Changing a minibinder against a Streptomyces DUF3263 protein

The target is a DUF3263 domain-containing protein from Streptomyces, and the sequence used here may be just one domain of it. The binder is an 81-residue minibinder. All structures and effects described here are computational predictions of how the two meet, not measurements.

Target sequence: MDALEPREQAILALERQGWEGPGAKERAIRERLGIAPVRYYQLLNALLDDPRALAHDPVTINRLRRVREARREER

Starting binder: MKKLLKIKFEADEEELERLEEIAEIIVDLIEYRLDNGVNDEKKLENILKRLLGDEDDISDNEKEYLFDFIEKKVKEEFKKQ

The two are predicted to dock like this:
Amino acid sequence: MDALEPREQAILALERQGWEGPGAKERAIRERLGIAPVRYYQLLNALLDDPRALAHDPVTINRLRRVREARREER
Amino acid sequence: MKKLLKIKFEADEEELERLEEIAEIIVDLIEYRLDNGVNDEKKLENILKRLLGDEDDISDNEKEYLFDFIEKKVKEEFKKQ
């Protein structure tokens, strides 16, 4: 089984956490991963379609896929 | 938006897709803030400036266009309140 890279695992770990608000999450993205929020979400969007990510954390991936589906229907 | 970006910036298809992706992510992040009770227009404007300022790969003209486009979308969301 191909393993998910450490940065990808850290992205999913951040998504598993509860955040007191969007400001706290943005600060954590910048401070813990050292990347800009737009880049973080570009990487997260790619992970949602990655079989390795689903195998690693199916609960988180399935939750985020439902969020993505809901936003696509808002269009 | 894709058609307007092509006319204004004479960008190729790959660049238009990249700009559109960046804009969609930023709109989602701003809407998330609105959904979580951030209703200060000045604060939302500052957040928008910060997110666009992170983008090293797009020009100042493209940032200005995206700022104006996203700001209009944010004002539309305030009117729904």

The site is mostly helical. Target residues P22, P37, V38 and Y41 offer nonpolar surface, with polar Q42 and charged E26, R30 and R71 around them. The binder meets it with its second and third helices and a loop. Each round alters the working design, meaning the best so far, and is compared with it. Changes always refer to binder residues.

Round 1 makes the change I22S in the second helix, where the isoleucine rests against target V38. Predicted affinity decreases sharply, and the complex cannot be modelled with confidence. A small, polar serine probably fails to replace the nonpolar bulk of isoleucine.

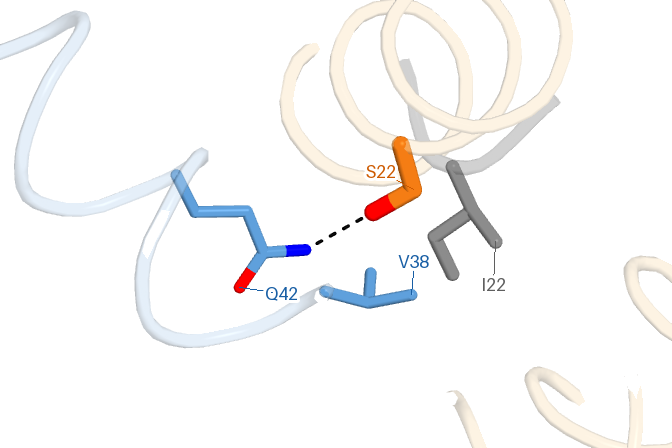
I22S beside target V38 and Q42, with the old side chain in gray, the new one in orange and target residues in blue. Only one of the repeated predictions is pictured each time, with dashes for its possible hydrogen bonds; the text follows the consensus of the predictions, so the two can differ.

Round 2 tries E55F, replacing a loop glutamate that lies against target V38. The predicted effect is strongly negative. Phenylalanine reaches target V38, R39 and Q42, but binder I22 and I25 lose their hold on that valine. The ring may crowd the second helix out of place, so extra contacts at one position need not help the whole.

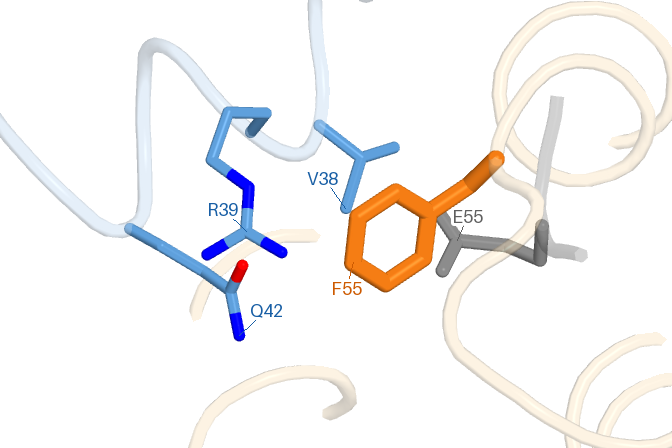
E55F with target V38, R39 and Q42.

In round 3, R33T replaces a second-helix arginine that leans on target P22 and forms a salt bridge with target E26. There is a large decrease in predicted affinity, with no reliable binding arrangement. Threonine is probably too short to span these partners, and it is less suited to a helix.

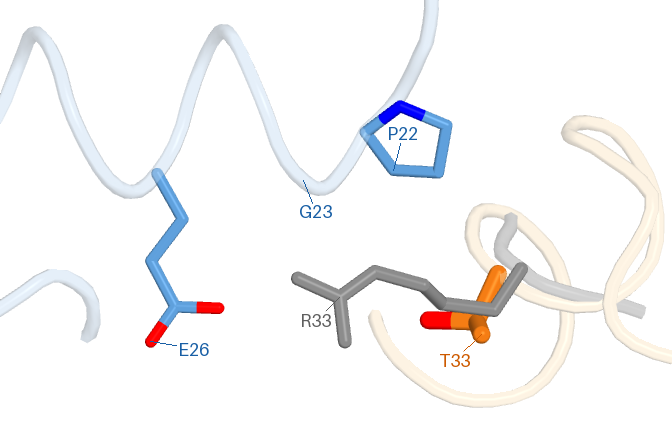
R33T, overlaid on the earlier design's pose, near target P22, G23 and E26.

Round 4 tests L29V, at a second-helix leucine that touches target Y41. Predicted affinity decreases steeply, and the binder's placement becomes uncertain. Valine is also hydrophobic, but it is shorter and branches next to the backbone, so shape may matter here.

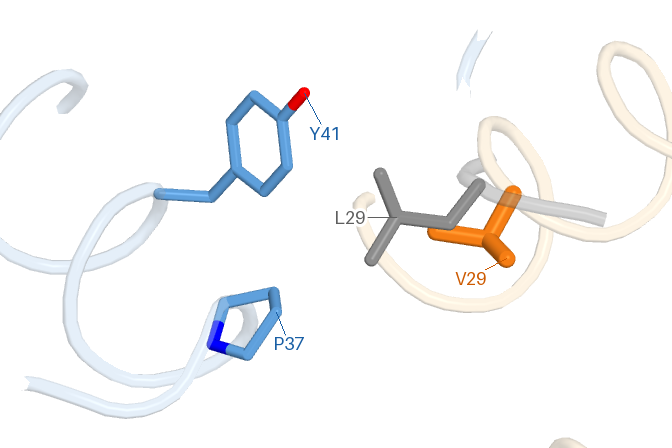
L29V beside target P37 and Y41.

Round 5 combines E10M + E21D + L29M + E62M. Binder E21 hydrogen-bonds to target Q42 and L29 meets target Y41, while E10 and E62 have no lasting target contact. The predicted effect is very negative, and no dependable complex emerges. Shortening residue 21 or reshaping residue 29 could be responsible, but the changes cannot be separated.

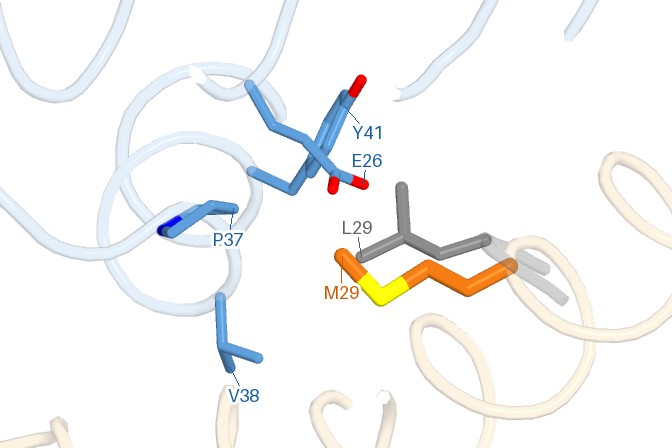
L29M among target E26, P37, V38 and Y41.

Round 6 pairs I25K + R50E. Binder I25 nestles against target V38, Y41 and Q42, while R50, in the third helix, bridges to target E26 and lies against the like-charged target R30. Predicted affinity decreases greatly. The binder shifts, with E50 making a backbone hydrogen bond with target R30. K25 keeps target Y41 but brings its positive charge near target R71, a plausible source of repulsion.

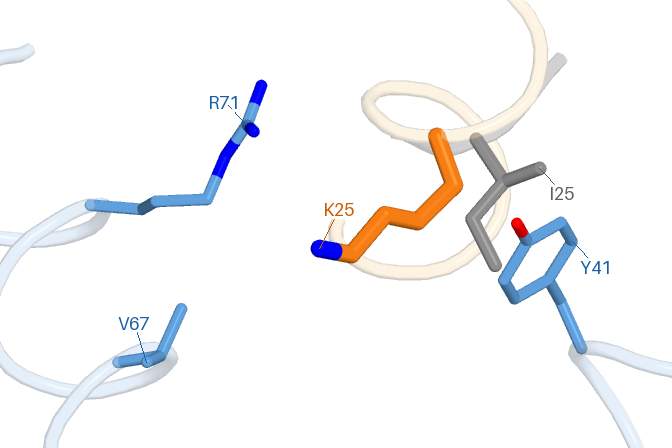
I25K with target Y41, V67 and R71, the old binder superimposed on the new pose.

Round 7 brings R50A + L51I to the third helix, where R50 meets target E26 and R30, and L51 touches target P37. The predicted effect is negative. I51 reaches target E26 as well as P37, but A50 has no steady partner, and binder E21 lets go of target Q42. The lost polar contacts may outweigh the added packing.

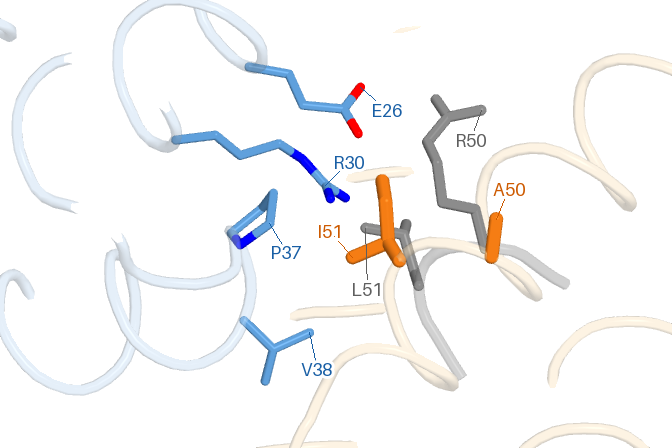
R50A and L51I near target E26, R30, P37 and V38.

Round 8 applies D28E + E31K + R33V + E55Q. Binder D28 and E31 form salt bridges with target R71, R33 meets target P22 and E26, and E55 touches target V38. Predicted affinity decreases markedly, and the model offers no trustworthy pose. Reversing the charge facing target R71 and shortening residue 33 are both possible causes.

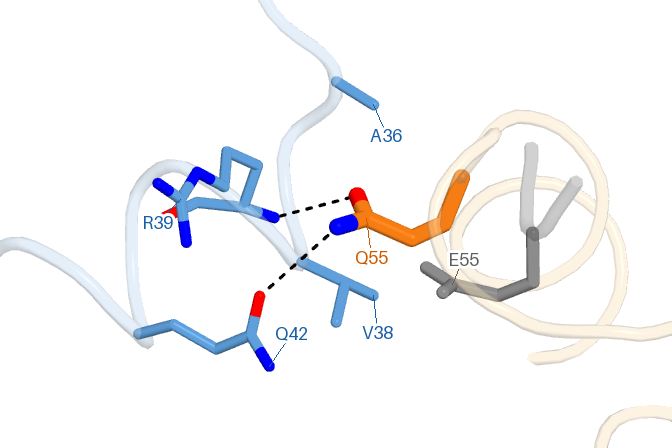
E55Q with target A36, V38, R39 and Q42.

Round 9 introduces Y32D + L48I. Binder Y32, in the second helix, rests on target P22, and L48, in the third, has no regular contact with the target. Predicted affinity increases, and both changes enter the working design. D32 forms a salt bridge with target R71, while I48 stays out of the interface. The new charge pair is the likelier explanation, although neither change is tested alone.

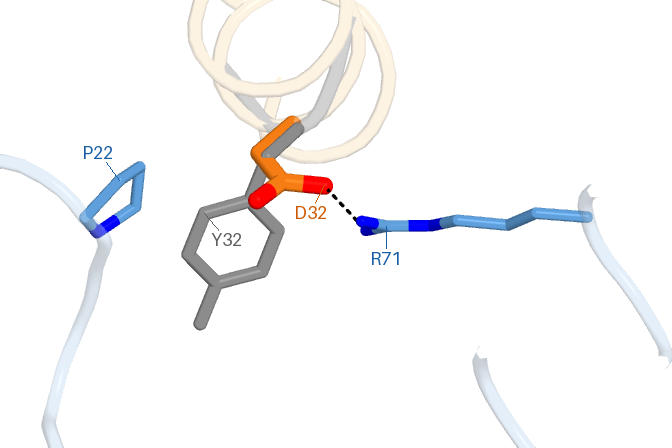
Y32D with target P22 and R71.

Round 10 makes V27Q, at a second-helix valine with no consistent target partner. The predicted effect is positive, and Q27 is carried forward. Glutamine lies against target R75, and binder E24 and E31 gain salt bridges to target R72 and R71, respectively, while binder I22 and I26 loosen from target V38. A longer, polar side chain seems to help the helix settle against these arginines.

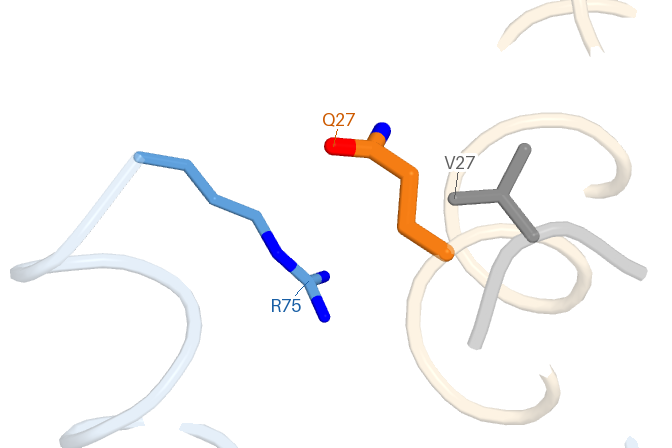
V27Q beside target R75.

Round 11 tries N61L in the fourth helix, where the asparagine makes no steady contact with the target. Predicted affinity is essentially unchanged, and the working design keeps N61. Leucine finds no partner either, as fits a position away from the site.

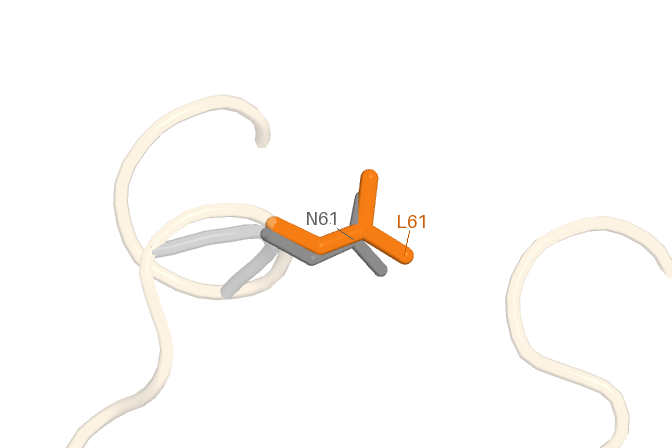
N61L, with no target residue near enough to be shown.

Round 12 combines I25V + D28V + L29H + N36A along the second helix. Binder I25 touches target Y41 and Q42, D28 bridges to target R71 and R75, L29 touches target Y41, and N36 touches target P22. The predicted effect is severely negative, leaving the binding arrangement unresolved. Removing charge and nonpolar bulk together probably strips too much from this face.

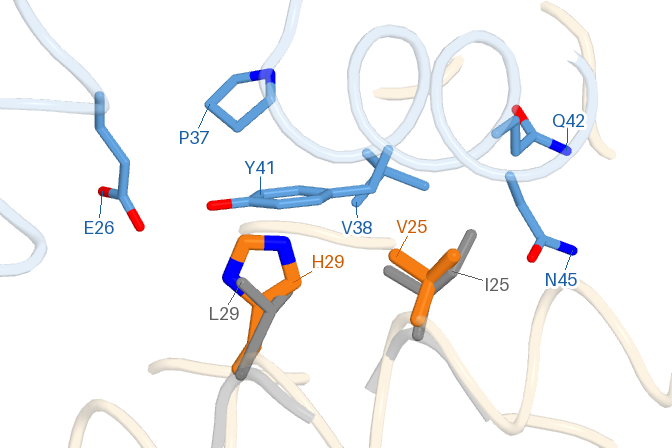
I25V and L29H amid target E26, P37, V38, Y41, Q42 and N45.

In round 13, D28G + E31S replaces acids that each form salt bridges with target R71 and R75, though E31 also sits near the like-charged target E74. Predicted affinity decreases substantially. G28 only grazes target R71, S31 has no stable partner, and binder Q27 loses target R75. The arginines appear to need these opposing charges, and glycine may also weaken the helix.

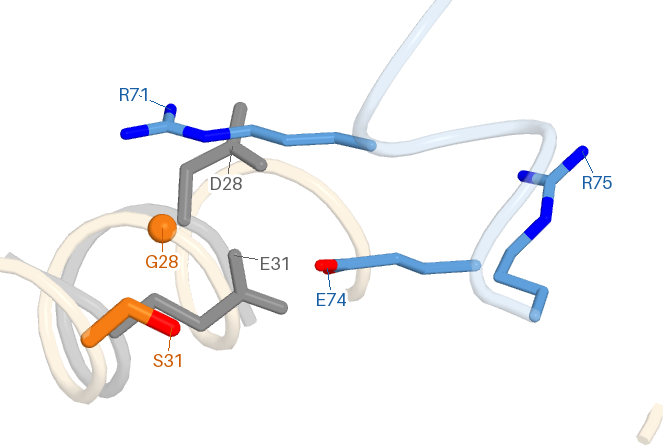
D28G and E31S facing target R71, E74 and R75.

Round 14 tests I22Y + D28Y + D32H + E55F. By now binder I22 just brushes target V38 and Q42. D28 bridges to target R71 and R75, D32 bridges to target R71, and E55 hydrogen-bonds to the backbone of target V38 and R39. A large negative effect is predicted. The binder moves, and each ring finds a partner: Y22 hydrogen-bonds to target Q42, Y28 meets target Y41 and R71, H32 meets target P22, and F55 meets target V38 and Q42. This packing apparently cannot make up for the lost salt bridges and backbone hydrogen bonds.

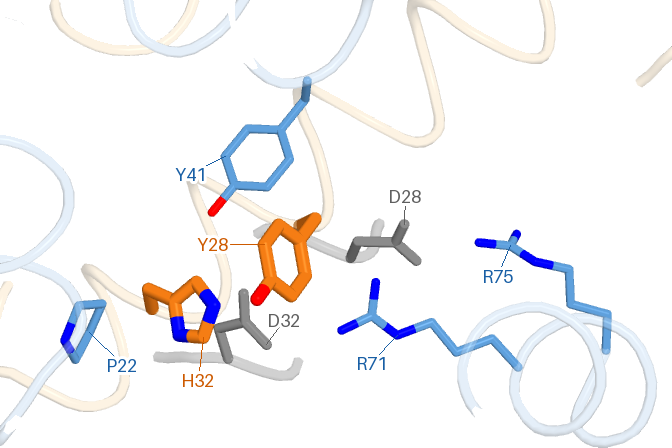
D28Y and D32H with target P22, Y41, R71 and R75.

Round 15 applies E21I + R33Y + D54E + I58L. Binder E21 touches target Q42, R33 meets target P22 and E26, D54 bridges to target R30, and the loop residue I58 has no steady partner. Predicted affinity increases, and all four changes join the working design. I21 rests against target N45, E54 preserves the salt bridge, and L58 remains out of contact. Y33 covers target P22 and E26 and hydrogen-bonds to the latter, suggesting that reach and a hydrogen-bond donor can substitute for positive charge. Binder R18 gains a hydrogen bond to target Q42, while L29 loses target Y41. No single change can take the credit.

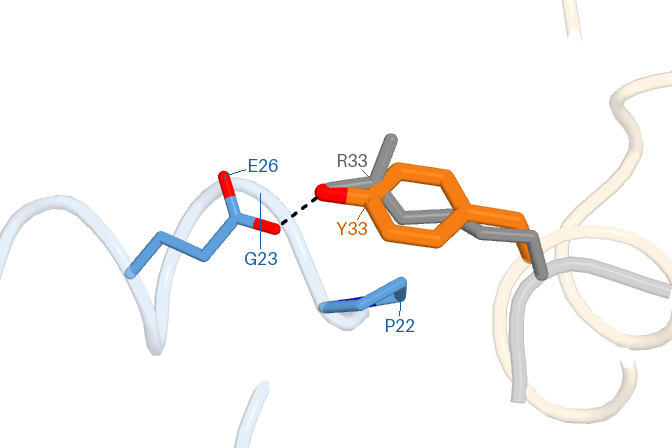
R33Y beside target P22, G23 and E26.

Round 16 makes Q27I, replacing the glutamine that lies along target R75. The predicted effect is strongly negative. Isoleucine scarcely reaches that arginine, and although binder I25, I26 and L29 regain nonpolar contacts, R18, I21 and I22 lose their partners. Like the original valine, a branched hydrophobic residue seems less suited than glutamine to this charged edge.

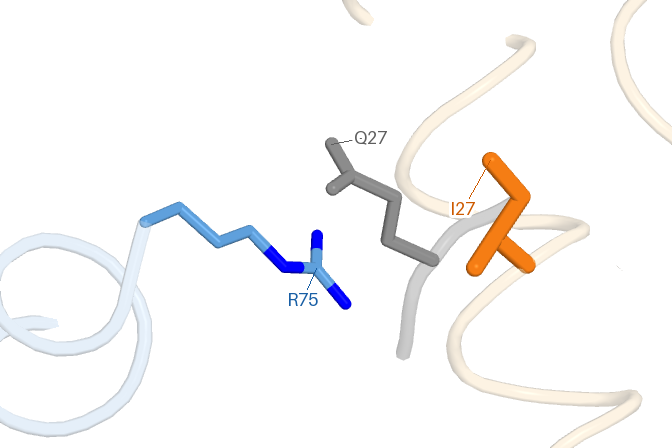
Q27I beside target R75.

Round 17 tries I22V, where the isoleucine now touches target Q42. Predicted affinity stays about the same, so the working design retains I22. Valine keeps that contact, and binder L29 returns to target Y41. A slightly smaller nonpolar residue seems sufficient, unlike the serine tried in the starting design.

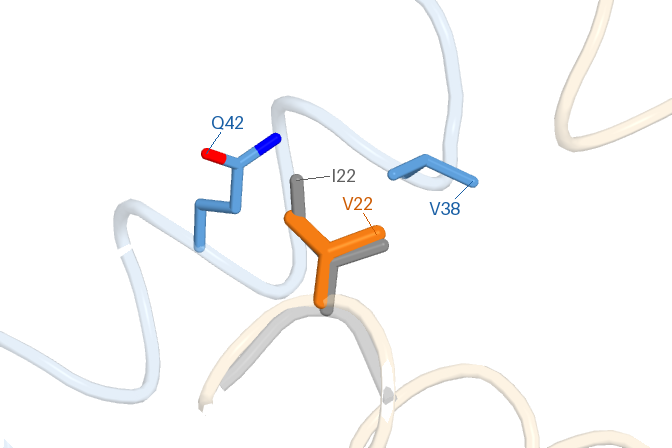
I22V with target V38 and Q42.

Round 18 combines I21V + E31V + Y33Q + L51S. Binder I21 touches target N45, E31 bridges to target R71 and R75, Y33 engages target P22 and E26, and L51 touches target E26 and P37. Predicted affinity decreases heavily. V21 falls out of contact, V31 touches target R71 without a charge to offer, and Q33 only skims target E26 and Y41. S51 gains a hydrogen bond to the backbone of target V38, which probably cannot offset the combined losses.

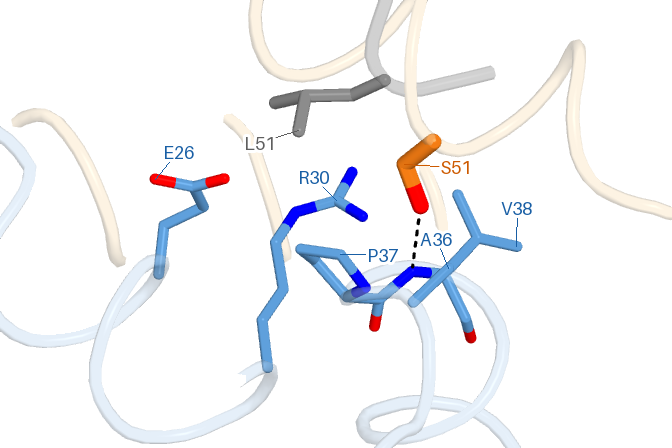
L51S among target E26, R30, A36, P37 and V38.

The best design overall comes from round 15 and carries E21I + V27Q + Y32D + R33Y + L48I + D54E + I58L. Its interface is modelled with confidence, and its predicted affinity is far higher than that of the starting binder.

Final binder: MKKLLKIKFEADEEELERLEIIAEIIQDLIEDYLDNGVNDEKKLENIIKRLLGEEDDLSDNEKEYLFDFIEKKVKEEFKKQ

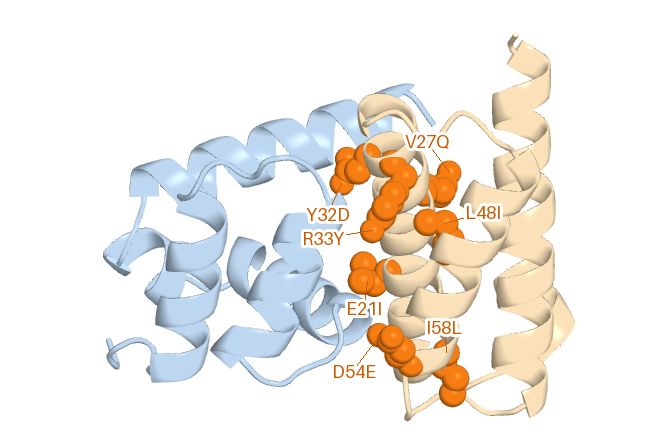
The whole final complex, with the target in pale blue, the binder in pale orange and side chains that differ from the start as orange spheres.

Against this target, the predictions favor a helix that presents acids at binder positions 24, 28, 31 and 32 to target R71, R72 and R75, with glutamine at 27 alongside. They favor nonpolar side chains at binder positions 21, 22 and 25, facing target Y41, Q42 and N45, and leucine at 29, even though its contact comes and goes. Binder position 33 appears to need a large hydrogen-bond donor that spans target P22 and E26. The favored design also keeps leucine at 51 against target P37, an acid at 54 opposite target R30, and R18 and E55 hydrogen-bonded to target Q42. Some of these preferences rest on grouped changes or modelled contacts alone, and are less certain.

The predictions argue against removing acids or adding positive charge opposite the target's arginines. They also disfavor serine at binder position 22, branched hydrophobic residues at 27, valine at 29, short side chains at 33 and phenylalanine at 55.